# Redesigning a nanobody against a Paenibacillus DUF4180 protein

The target was a DUF4180 domain-containing protein from Paenibacillus: MKENTKLNTQTVKNLIWNEMNGFYEVESTKQQTLEFEKHLDSIPVQDYALVIDATKLKTFKPEILPILEYAYGFYRRFKIVIIIEPEFVSAGIQLKRIAKKVPDCNVQFMKTEEEAKILLRQEGWNV

The starting nanobody, numbered sequentially rather than by an antibody scheme: EVQLVESGGGVVQPGGSLRLSCVASRIGYILFKIAWYRQTPGNQRDWLATIHMFEGTKYADSVKGRFTVSRDNAKNTVYLQMNSLRPEDTALYYCRDAKYDYWGQGTLVTVSS

Backbone model:
């Protein structure tokens, strides 16, 4: 994956912090999404928080939208899911539209990294 | 809420063929992972086949080679093609959205002389 999703490894227990930036290739995005889902089978995901920093996310191909919708579906396994909103308005609209399609979607949108950290601290994460 | 609807069941002679369809009630609902099951009276539902939008298909040994699961993205429909049908295939057939655990009402297939 070239200009793609990067997983930012954090030292905080039971927290996955991922950055979404750059332009996404459909096949590599699909593969990374499936690999991430498989990885969740090996951890106590119900005790985990997921943060997706989408602040630098640009627009993406229409073919990416179903992959994101698929991902939102399995994000429901996490205790907390936060997406930090993109600066680009069109990308933010797309992400929020996907959340409305997913049954019982647990994604919370925050405007800033600090807002995300405040919520995580309230829930017991040392961030 | 989302409801899955099976169709295409009916009566067919041994050796015959039948194609079942599975659709969602909500427009734009994506069928990411659909599994077909069947049930005879007094028994639990038996898994037959699964189609995953991104990973492909899997089959139970009992139907491998005779049943084929497929999807038509334009119609947002999943199919179960059943060939070389036997009296033992007589059952109520269900589709299940395995991602969100929704079930259809079932469609009856009867294979008899």
């Amino acid at each position: 994956m070239k200009e793609n999703t990067k997983l930012n490894t954090q030292t905080v227990k039971n927290l996955i912090w991922n950055e979404m930036n750059g332009f996404y290739e459909v096949e590599s995005t699909k593969q990374q999404t499936l690999e991430f889902e498989k990885h969740l089978d090996s951890i106590p995901v119900q005790d985990y928080a997921l943060v997706i920093d989408a602040t630098k996310l640009k627009t993406f191909k229409p073919e990416i939208l179903p992959i994101l919708e698929y991902a939102y579906g399995f994000y429901r396994r996490f205790k907390i899911v936060i997406i930090i909103e993109p600066e680009f308005v069109s990308a933010g609209i797309q992400l929020k539209r996907i959340a409305k399609k997913v049954p019982d979607c647990n994604v919370q949108f925050m405007k800033t990294e600090e807002e995300a950290k405040i919520l995580l601290r309230q829930e017991g994460w040392n961030v | 809420e989302v409801q899955l609807v099976e169709s295409g069941g009916g009566v067919v002679q041994p050796g015959g063929s039948l194609r079942l369809s599975c659709v969602a009630s909500r427009i734009g609902y994506i069928l990411f992972k659909i599994a077909w099951y069947r049930q005879t009276p007094g028994n639990q539902r038996d898994w037959l086949a699964t189609i995953h939008m991104f990973e492909g298909t899997k089959y139970a040994d009992s139907v491998k080679g005779r049943f084929t699961v497929s999807r038509d993205n334009a119609k947002n429909t999943v199919y179960l093609q059943m060939n070389s049908l036997r009296p033992e295939d007589t059952a109520l057939y269900y589709c299940r959205d395995a991602k969100y655990d929704y079930w259809g009402q079932g469609t009856l297939v009867t294979v008899s002389s």

Every structure and outcome here was computed, and none was measured.

1. The first candidate made Gly28Thr/Tyr29Phe/Ile30Gly in CDR1 of the starting design, the initial reference. Ile30 had rested on the target's Pro66 and Glu69, while the other two had no steady contact. Computed binding went down sharply, and no reliable bound pose emerged. Glycine removes a side chain and loosens the backbone, which this version of the binder may have been unable to afford.

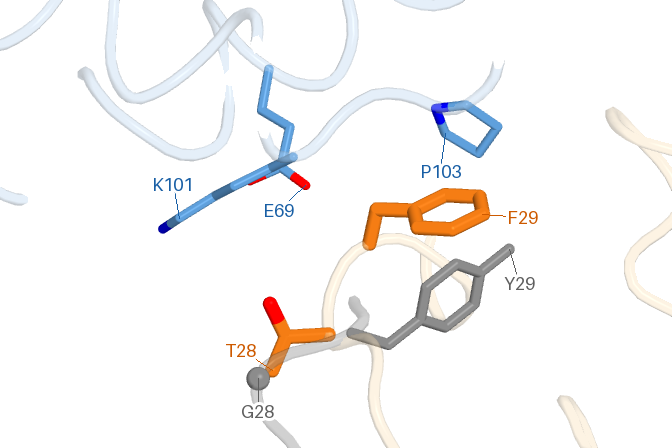
Tyr29Phe and Gly28Thr are overlaid on the reference pose, with old side chains gray, new ones orange, and target Glu69, Lys101 and Pro103 blue. These views use one predicted model apiece and draw its polar contacts as dashes; only those that persist from model to model count as bonds in the text.

2. Arg26Gln/Phe32Asp/Tyr100Phe spanned CDR1 and CDR3. Arg26 had grazed target Lys101, Phe32 had covered target Pro66, Glu69 and Tyr70, and Tyr100 had lain against target Gly73, Arg76 and Pro103. Computed binding fell a long way, leaving no convincing complex. Phe32Asp was the likeliest culprit, since it exchanged a ring for a negative charge beside the target's acidic Glu69.

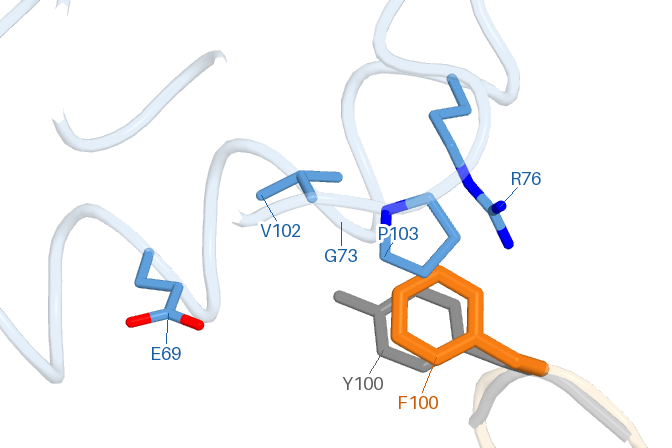
Tyr100Phe is overlaid on the reference pose near target Gly73, Arg76 and Pro103.

3. Arg26Leu/Lys99His/Tyr100Phe revisited two of those positions and added CDR3's Lys99, which had touched target Tyr70 and Gly73 and hydrogen-bonded to the backbone of Tyr70. Computed binding went up, and this became the reference. His99 kept those contacts, reached target Phe74 and bonded through its own backbone to target Arg76. Phe100 retained the tyrosine's partners, while Leu26 had no steady one. The fuller fit at 99 plausibly helped, though the three substitutions were not separated.

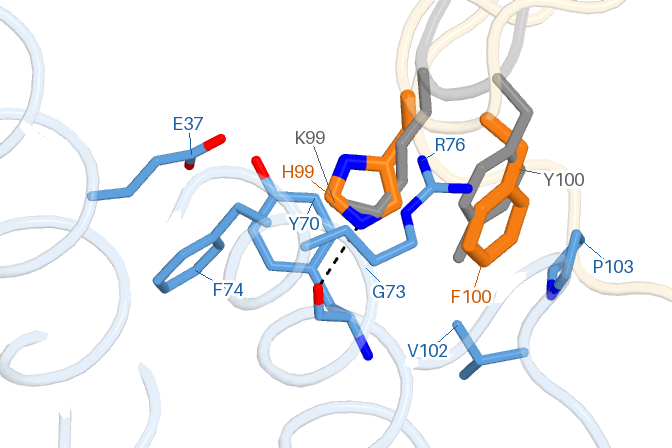
Lys99His and Tyr100Phe appear with target Tyr70, Gly73, Phe74, Arg76 and Pro103.

4. Phe32His/Phe54Tyr/Phe100Leu altered a ring in each binding loop. In CDR2, Phe54 had nestled among the target's Lys30, Leu34, Ile67 and Tyr70. The result was a large drop in computed binding, with no dependable pose. Two largely nonpolar contacts gained polar groups while a third lost its ring, and any of these changes could have been costly.

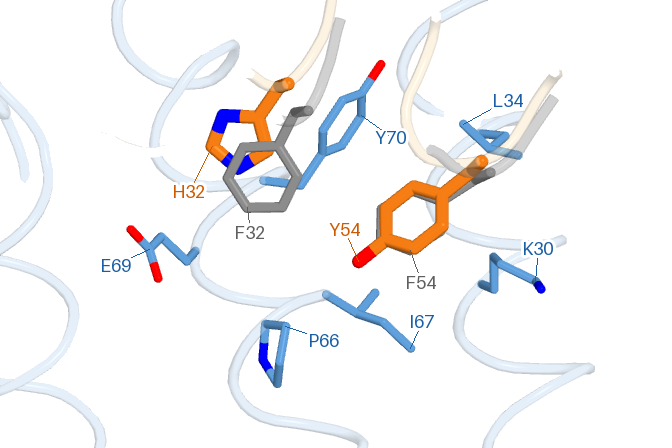
Phe54Tyr and Phe32His are shown with target Leu34, Pro66, Ile67 and Tyr70.

5. Phe32Ile/His99Ile/Phe100Gly replaced three rings that had lined the target helix from Pro66 to Arg76. Computed binding went down steeply, and the binder's placement was uncertain. Isoleucine is hydrophobic but lacks a flat face, and glycine offers no side chain, so lost packing was a reasonable explanation.

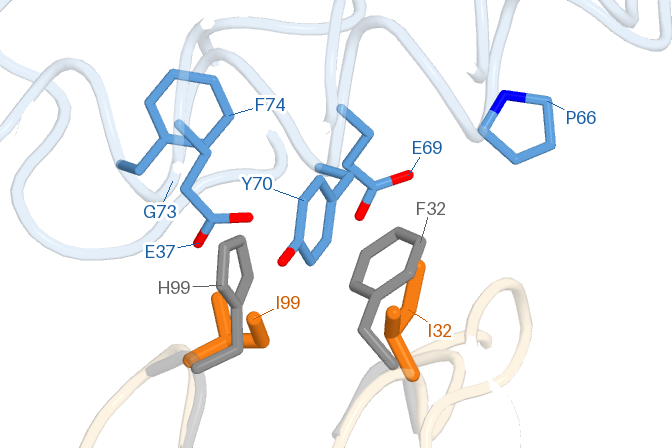
His99Ile and Phe32Ile are superimposed on the reference pose beside target Pro66, Tyr70 and Phe74.

6. Gly28Thr/Tyr29Phe/His99Leu changed two CDR1 residues without steady contacts, plus the histidine lying on target Tyr70, Gly73 and Phe74. Computed binding rose, and all three substitutions entered the reference. Leu99 covered the same patch without the histidine's hydrogen bonds, suggesting that nonpolar packing was enough there. Phe29 settled on target Pro103 as the binder's Tyr102 eased off it, Phe54 reached target Pro66, and Phe100 reached target Val102. Thr28 remained without a regular partner.

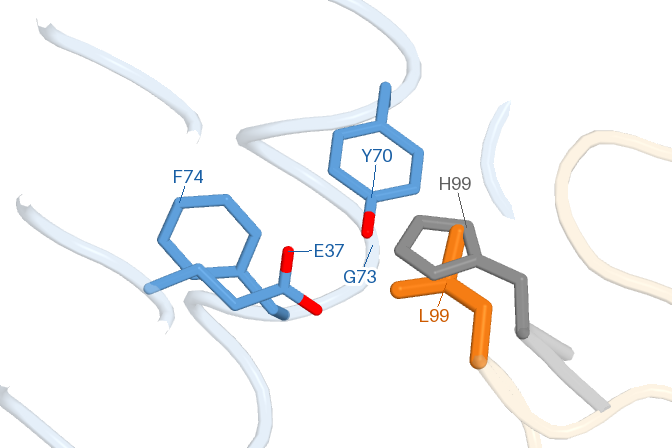
His99Leu is drawn with target Glu37, Tyr70, Gly73 and Phe74.

7. Next came Phe29Tyr/Ile30Pro/Phe54Val. Phe29 had sat on target Pro103, Ile30 by now only brushed target Glu69, and Phe54 had filled the site around target Leu34 and Ile67. Computed binding dropped heavily, with no credible pose. Valine may have been too small for that site, or proline may have distorted CDR1.

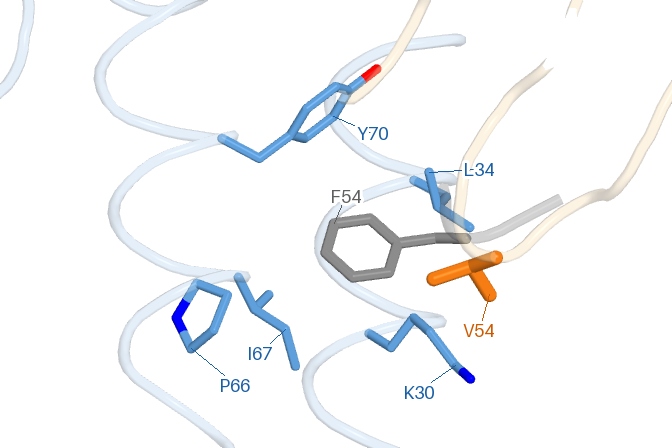
Phe54Val is overlaid on the reference pose among target Lys30, Leu34, Pro66, Ile67 and Tyr70.

8. Phe29Ile/Phe54Trp/Phe100Val changed the same two phenylalanines and the one spanning target Gly73, Arg76, Val102 and Pro103. Computed binding held about level, so the reference stayed. Ile29 and Trp54 kept their predecessors' partners. Val100 lost target Val102 and Pro103 but made a backbone hydrogen bond to Arg76. Elsewhere, binder Val2 met target Pro103, Lys33 formed a salt bridge with target Glu37, and Tyr102 hydrogen-bonded to target Arg76. These gains may have offset the smaller side chain at 100.

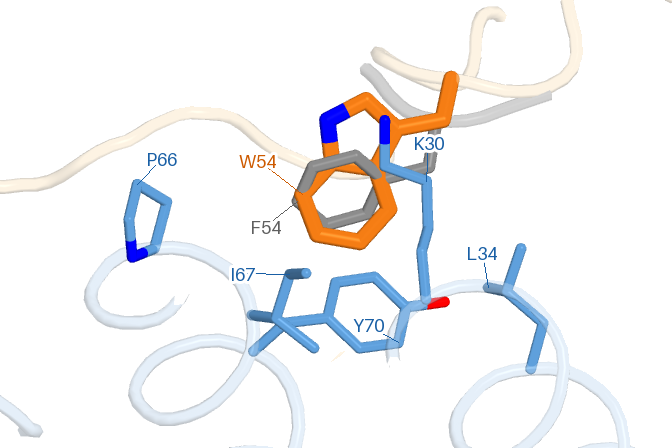
Phe54Trp appears among target Lys30, Leu34, Pro66, Ile67 and Tyr70.

9. Phe32Tyr/Leu99Trp enlarged two residues that had both pressed on target Tyr70. Computed binding went far down, and no trustworthy complex was found. Crowding was a possible cause: tryptophan is much bulkier than leucine, and even tyrosine's extra hydroxyl needs room and a hydrogen-bonding partner when buried.

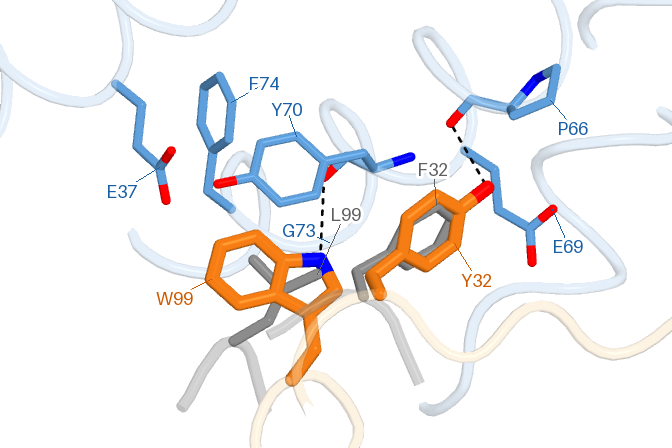
Leu99Trp and Phe32Tyr are shown with target Pro66, Glu69, Tyr70, Gly73 and Phe74.

10. Lys33Leu/Leu99Asp removed a CDR1 lysine that had lightly touched target Glu37 and Tyr70, along with the leucine on target Tyr70, Gly73 and Phe74. A steep fall in computed binding followed, without a settled pose. Burying aspartate against that nonpolar patch would probably be expensive, and the lost lysine could no longer attract the target's Glu37.

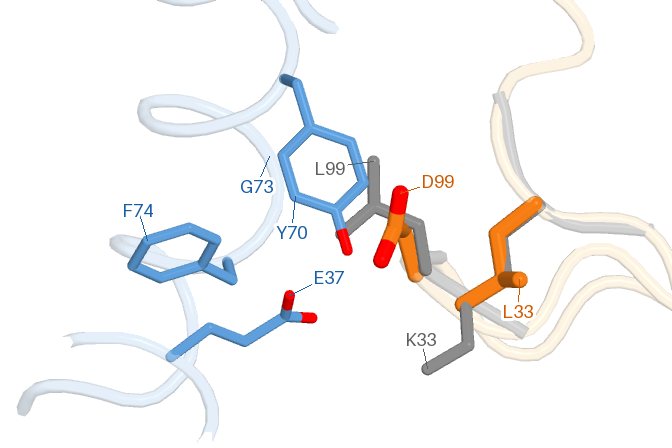
Leu99Asp and Lys33Leu are laid onto the reference pose near target Glu37, Tyr70 and Phe74.

11. His52Asn/Glu55Gln/Leu99Asn put amides at the same leucine and two CDR2 positions. His52 had leaned on and hydrogen-bonded to target Tyr70, and Glu55 had touched target Leu34. Computed binding went down markedly. Asn52 kept the contact but not the bond, Gln55 disengaged, and Asn99 traded target Tyr70 for Arg77. Binder Phe32 and Phe54 left target Pro66, and Phe100 left target Gly73. New contacts, including Lys33's salt bridge to target Glu37, apparently could not make up for the disturbed fit.

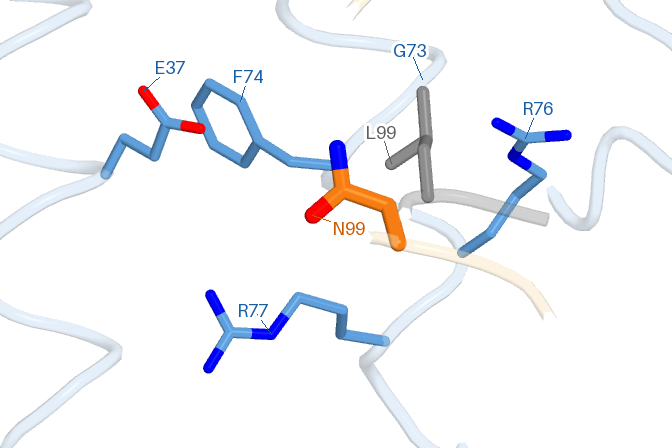
Leu99Asn is shown near target Gly73, Phe74 and Arg77, with the old binder laid onto the new pose.

12. His52Tyr/Glu55Leu/Phe100Leu again changed the CDR2 partners of target Tyr70 and Leu34, this time with the ring beside target Arg76. Computed binding sank well below the reference. Tyr52 found no lasting contact, Leu55 stayed on target Leu34, and Leu100 lost target Val102. The salt bridge from Lys33 appeared again without rescuing the design. Losing histidine's hold on target Tyr70 probably contributed.

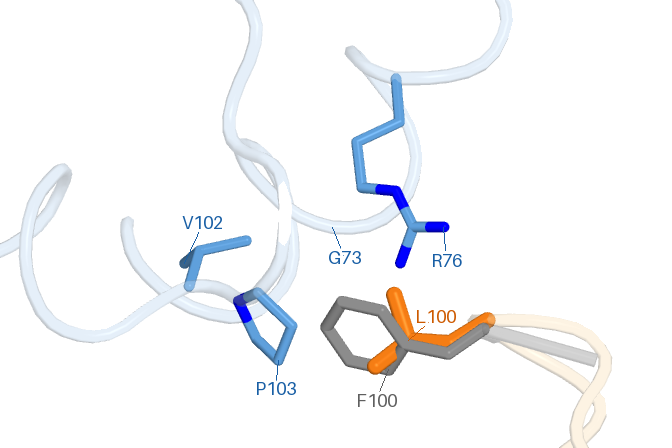
Phe100Leu is drawn with target Gly73, Arg76, Val102 and Pro103.

13. Ile30Val/His52Phe/Leu99Met altered the light contact with target Glu69 and two residues bearing on target Tyr70. Computed binding fell sharply, and the pose was too uncertain to read. The substitutions roughly preserved size, but phenylalanine cannot make histidine's side-chain hydrogen bond, which again cast suspicion on position 52.

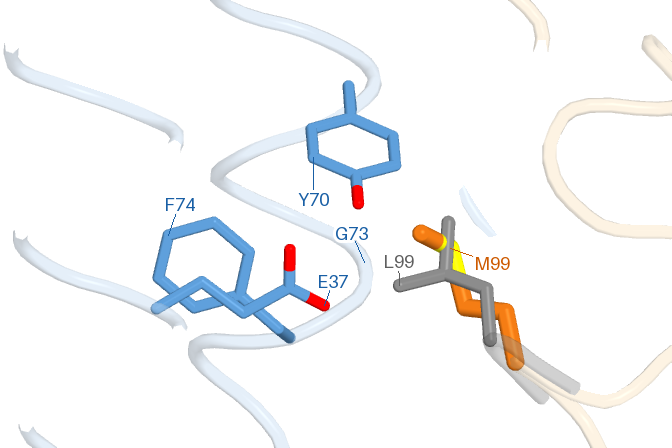
Leu99Met appears beside target Glu37, Tyr70, Gly73 and Phe74.

14. In Phe32Gln/Glu55Arg/Phe100Leu, the outgoing residues had touched the target around Pro66, Leu34 and Arg76, respectively. Computed binding went down by a wide margin, with no clear bound arrangement. Removing two rings seemed a sufficient explanation, although the charge reversal at 55 could also have mattered.

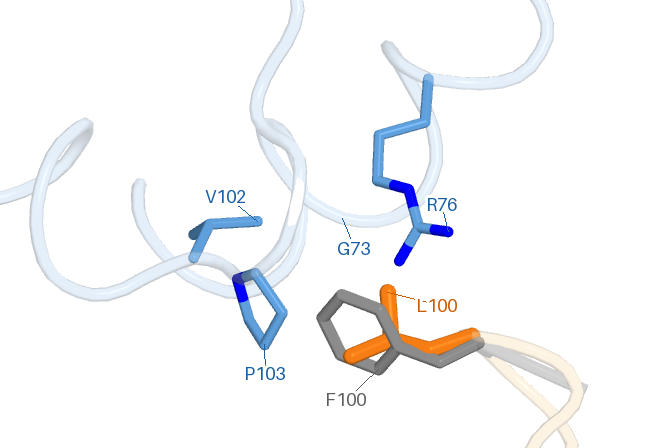
Phe100Leu is shown against target Gly73, Arg76, Val102 and Pro103.

15. Phe29Met/Phe100Trp/Tyr102Arg reworked the binder around target Pro103. Both phenylalanines had rested on that proline, while CDR3's Tyr102 had skimmed it and target Asp104. The loss in computed binding was large. Trp100 kept the old contacts, but Met29 came away. Arg102 formed a salt bridge with target Asp104 while also approaching target Arg76, so repulsion between the arginines may have compounded the lost packing.

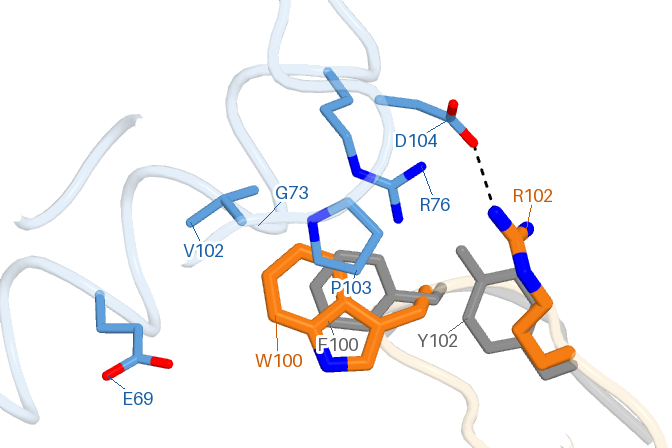
Phe100Trp and Tyr102Arg appear with target Arg76, Val102, Pro103 and Asp104.

16. Glu55His/Leu99Phe/Tyr102Trp placed new rings at the binder's contacts with target Leu34, the patch around target Gly73, and the edge of target Pro103. Computed binding dropped steeply. His55 and Phe99 nevertheless kept the old partners, Trp102 lay on target Pro103, and the only evident loss was between Phe54 and target Pro66. The contacts did not explain so large a fall.

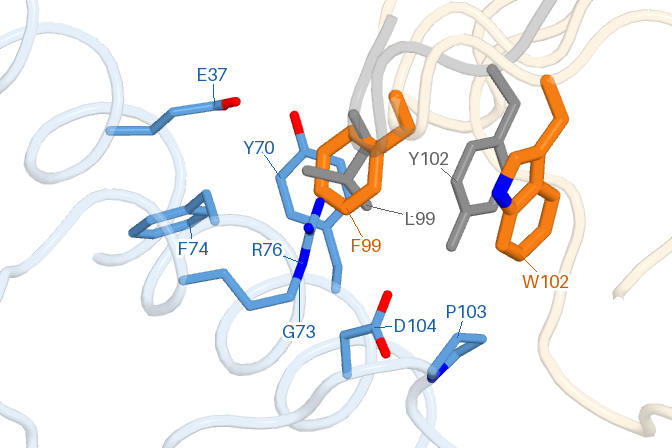
Leu99Phe and Tyr102Trp are drawn with target Tyr70, Gly73, Phe74 and Pro103.

17. Glu55Met/Phe100Asp replaced the glutamate on target Leu34 and the ring across target Gly73, Arg76, Val102 and Pro103. Computed binding went down greatly, and the binder could not be placed reliably. Aspartate could in principle pair with the target's Arg76, but it was probably a poor match for the nonpolar remainder of that site.

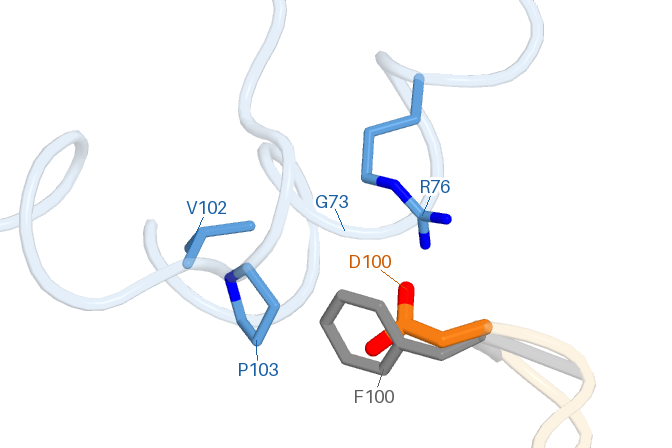
Phe100Asp is overlaid on the reference pose near target Gly73, Arg76, Val102 and Pro103.

18. Ile30Gly/Phe100Tyr removed the side chain that had grazed target Glu69 and restored a hydroxyl to the ring beside target Arg76. Computed binding went up, making this the reference. Gly30 hydrogen-bonded through its backbone to target Glu69, and Tyr100 kept the phenylalanine's partners. Thr28 now touched target Lys101 and bonded to its backbone, while Tyr102 returned to target Pro103. Glycine may have let CDR1 settle closer, though neither substitution was tested alone.

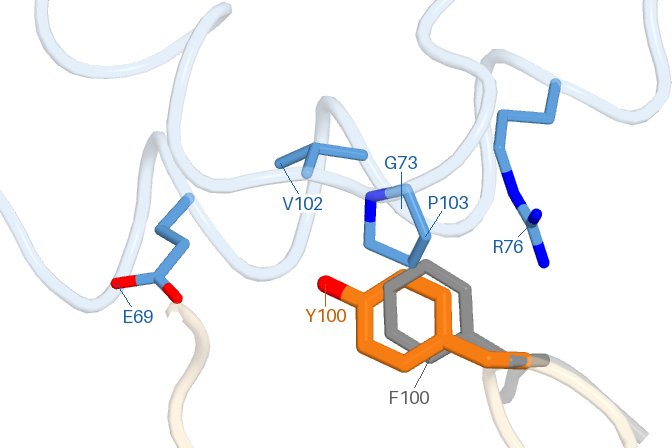
Phe100Tyr is shown with target Glu69, Gly73, Arg76, Val102 and Pro103.

Candidate 18 was the best design, with computed binding far above the start. Its net substitutions were Arg26Leu/Gly28Thr/Tyr29Phe/Ile30Gly/Lys99Leu, giving this sequence: EVQLVESGGGVVQPGGSLRLSCVASLITFGLFKIAWYRQTPGNQRDWLATIHMFEGTKYADSVKGRFTVSRDNAKNTVYLQMNSLRPEDTALYYCRDALYDYWGQGTLVTVSS

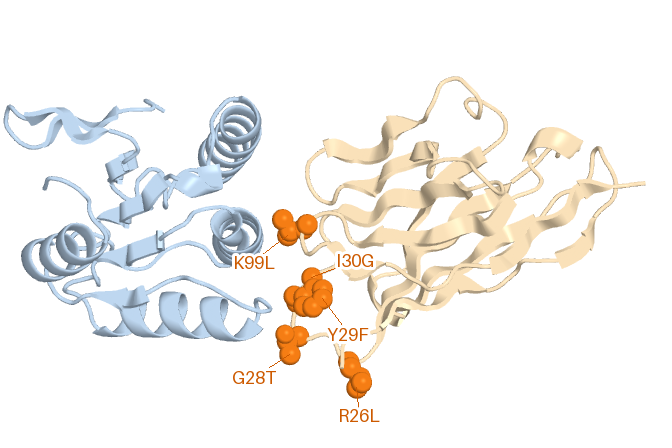
The final complex shows the target in pale blue and the binder in pale orange, with side chains that differ from the start as orange spheres.

This design contained all three substitutions that had fared so badly in candidate 1. The two sequences differed only by Arg26Leu/Lys99Leu, so the same CDR1 substitutions could belong to a poor design or the best one. Position 99, which lay on the target helix, was the likelier cause. Because substitutions always came in groups, the preferences at individual positions remained inferences.

The predictions favored a mostly nonpolar grip around the target's Tyr70, carried by binder positions 32, 52, 54 and 99. They favored keeping Phe32 and the hydrogen-bonding His52, since every candidate that replaced either lost much of its computed binding. Position 54 suited a large hydrophobic ring, with tryptophan tolerated alongside other changes. Position 99 did best with leucine and also accepted histidine, while isoleucine, methionine, phenylalanine and tryptophan appeared only in poor candidates.

Toward the target's Arg76 and Pro103, the predictions favored tyrosine or phenylalanine at binder position 100, a hydrophobic residue such as phenylalanine or isoleucine at 29, and tyrosine at 102. Polar contacts completed the best design: hydrogen bonds from binder Thr28 and Gly30, and a salt bridge from Lys33 to target Glu37. Binder Glu55 was never replaced successfully. The changes to avoid, as modelled, were acidic residues at the packing positions 32, 99 and 100, a positive charge beside target Arg76, and giving up the fit around target Tyr70 for new contacts elsewhere.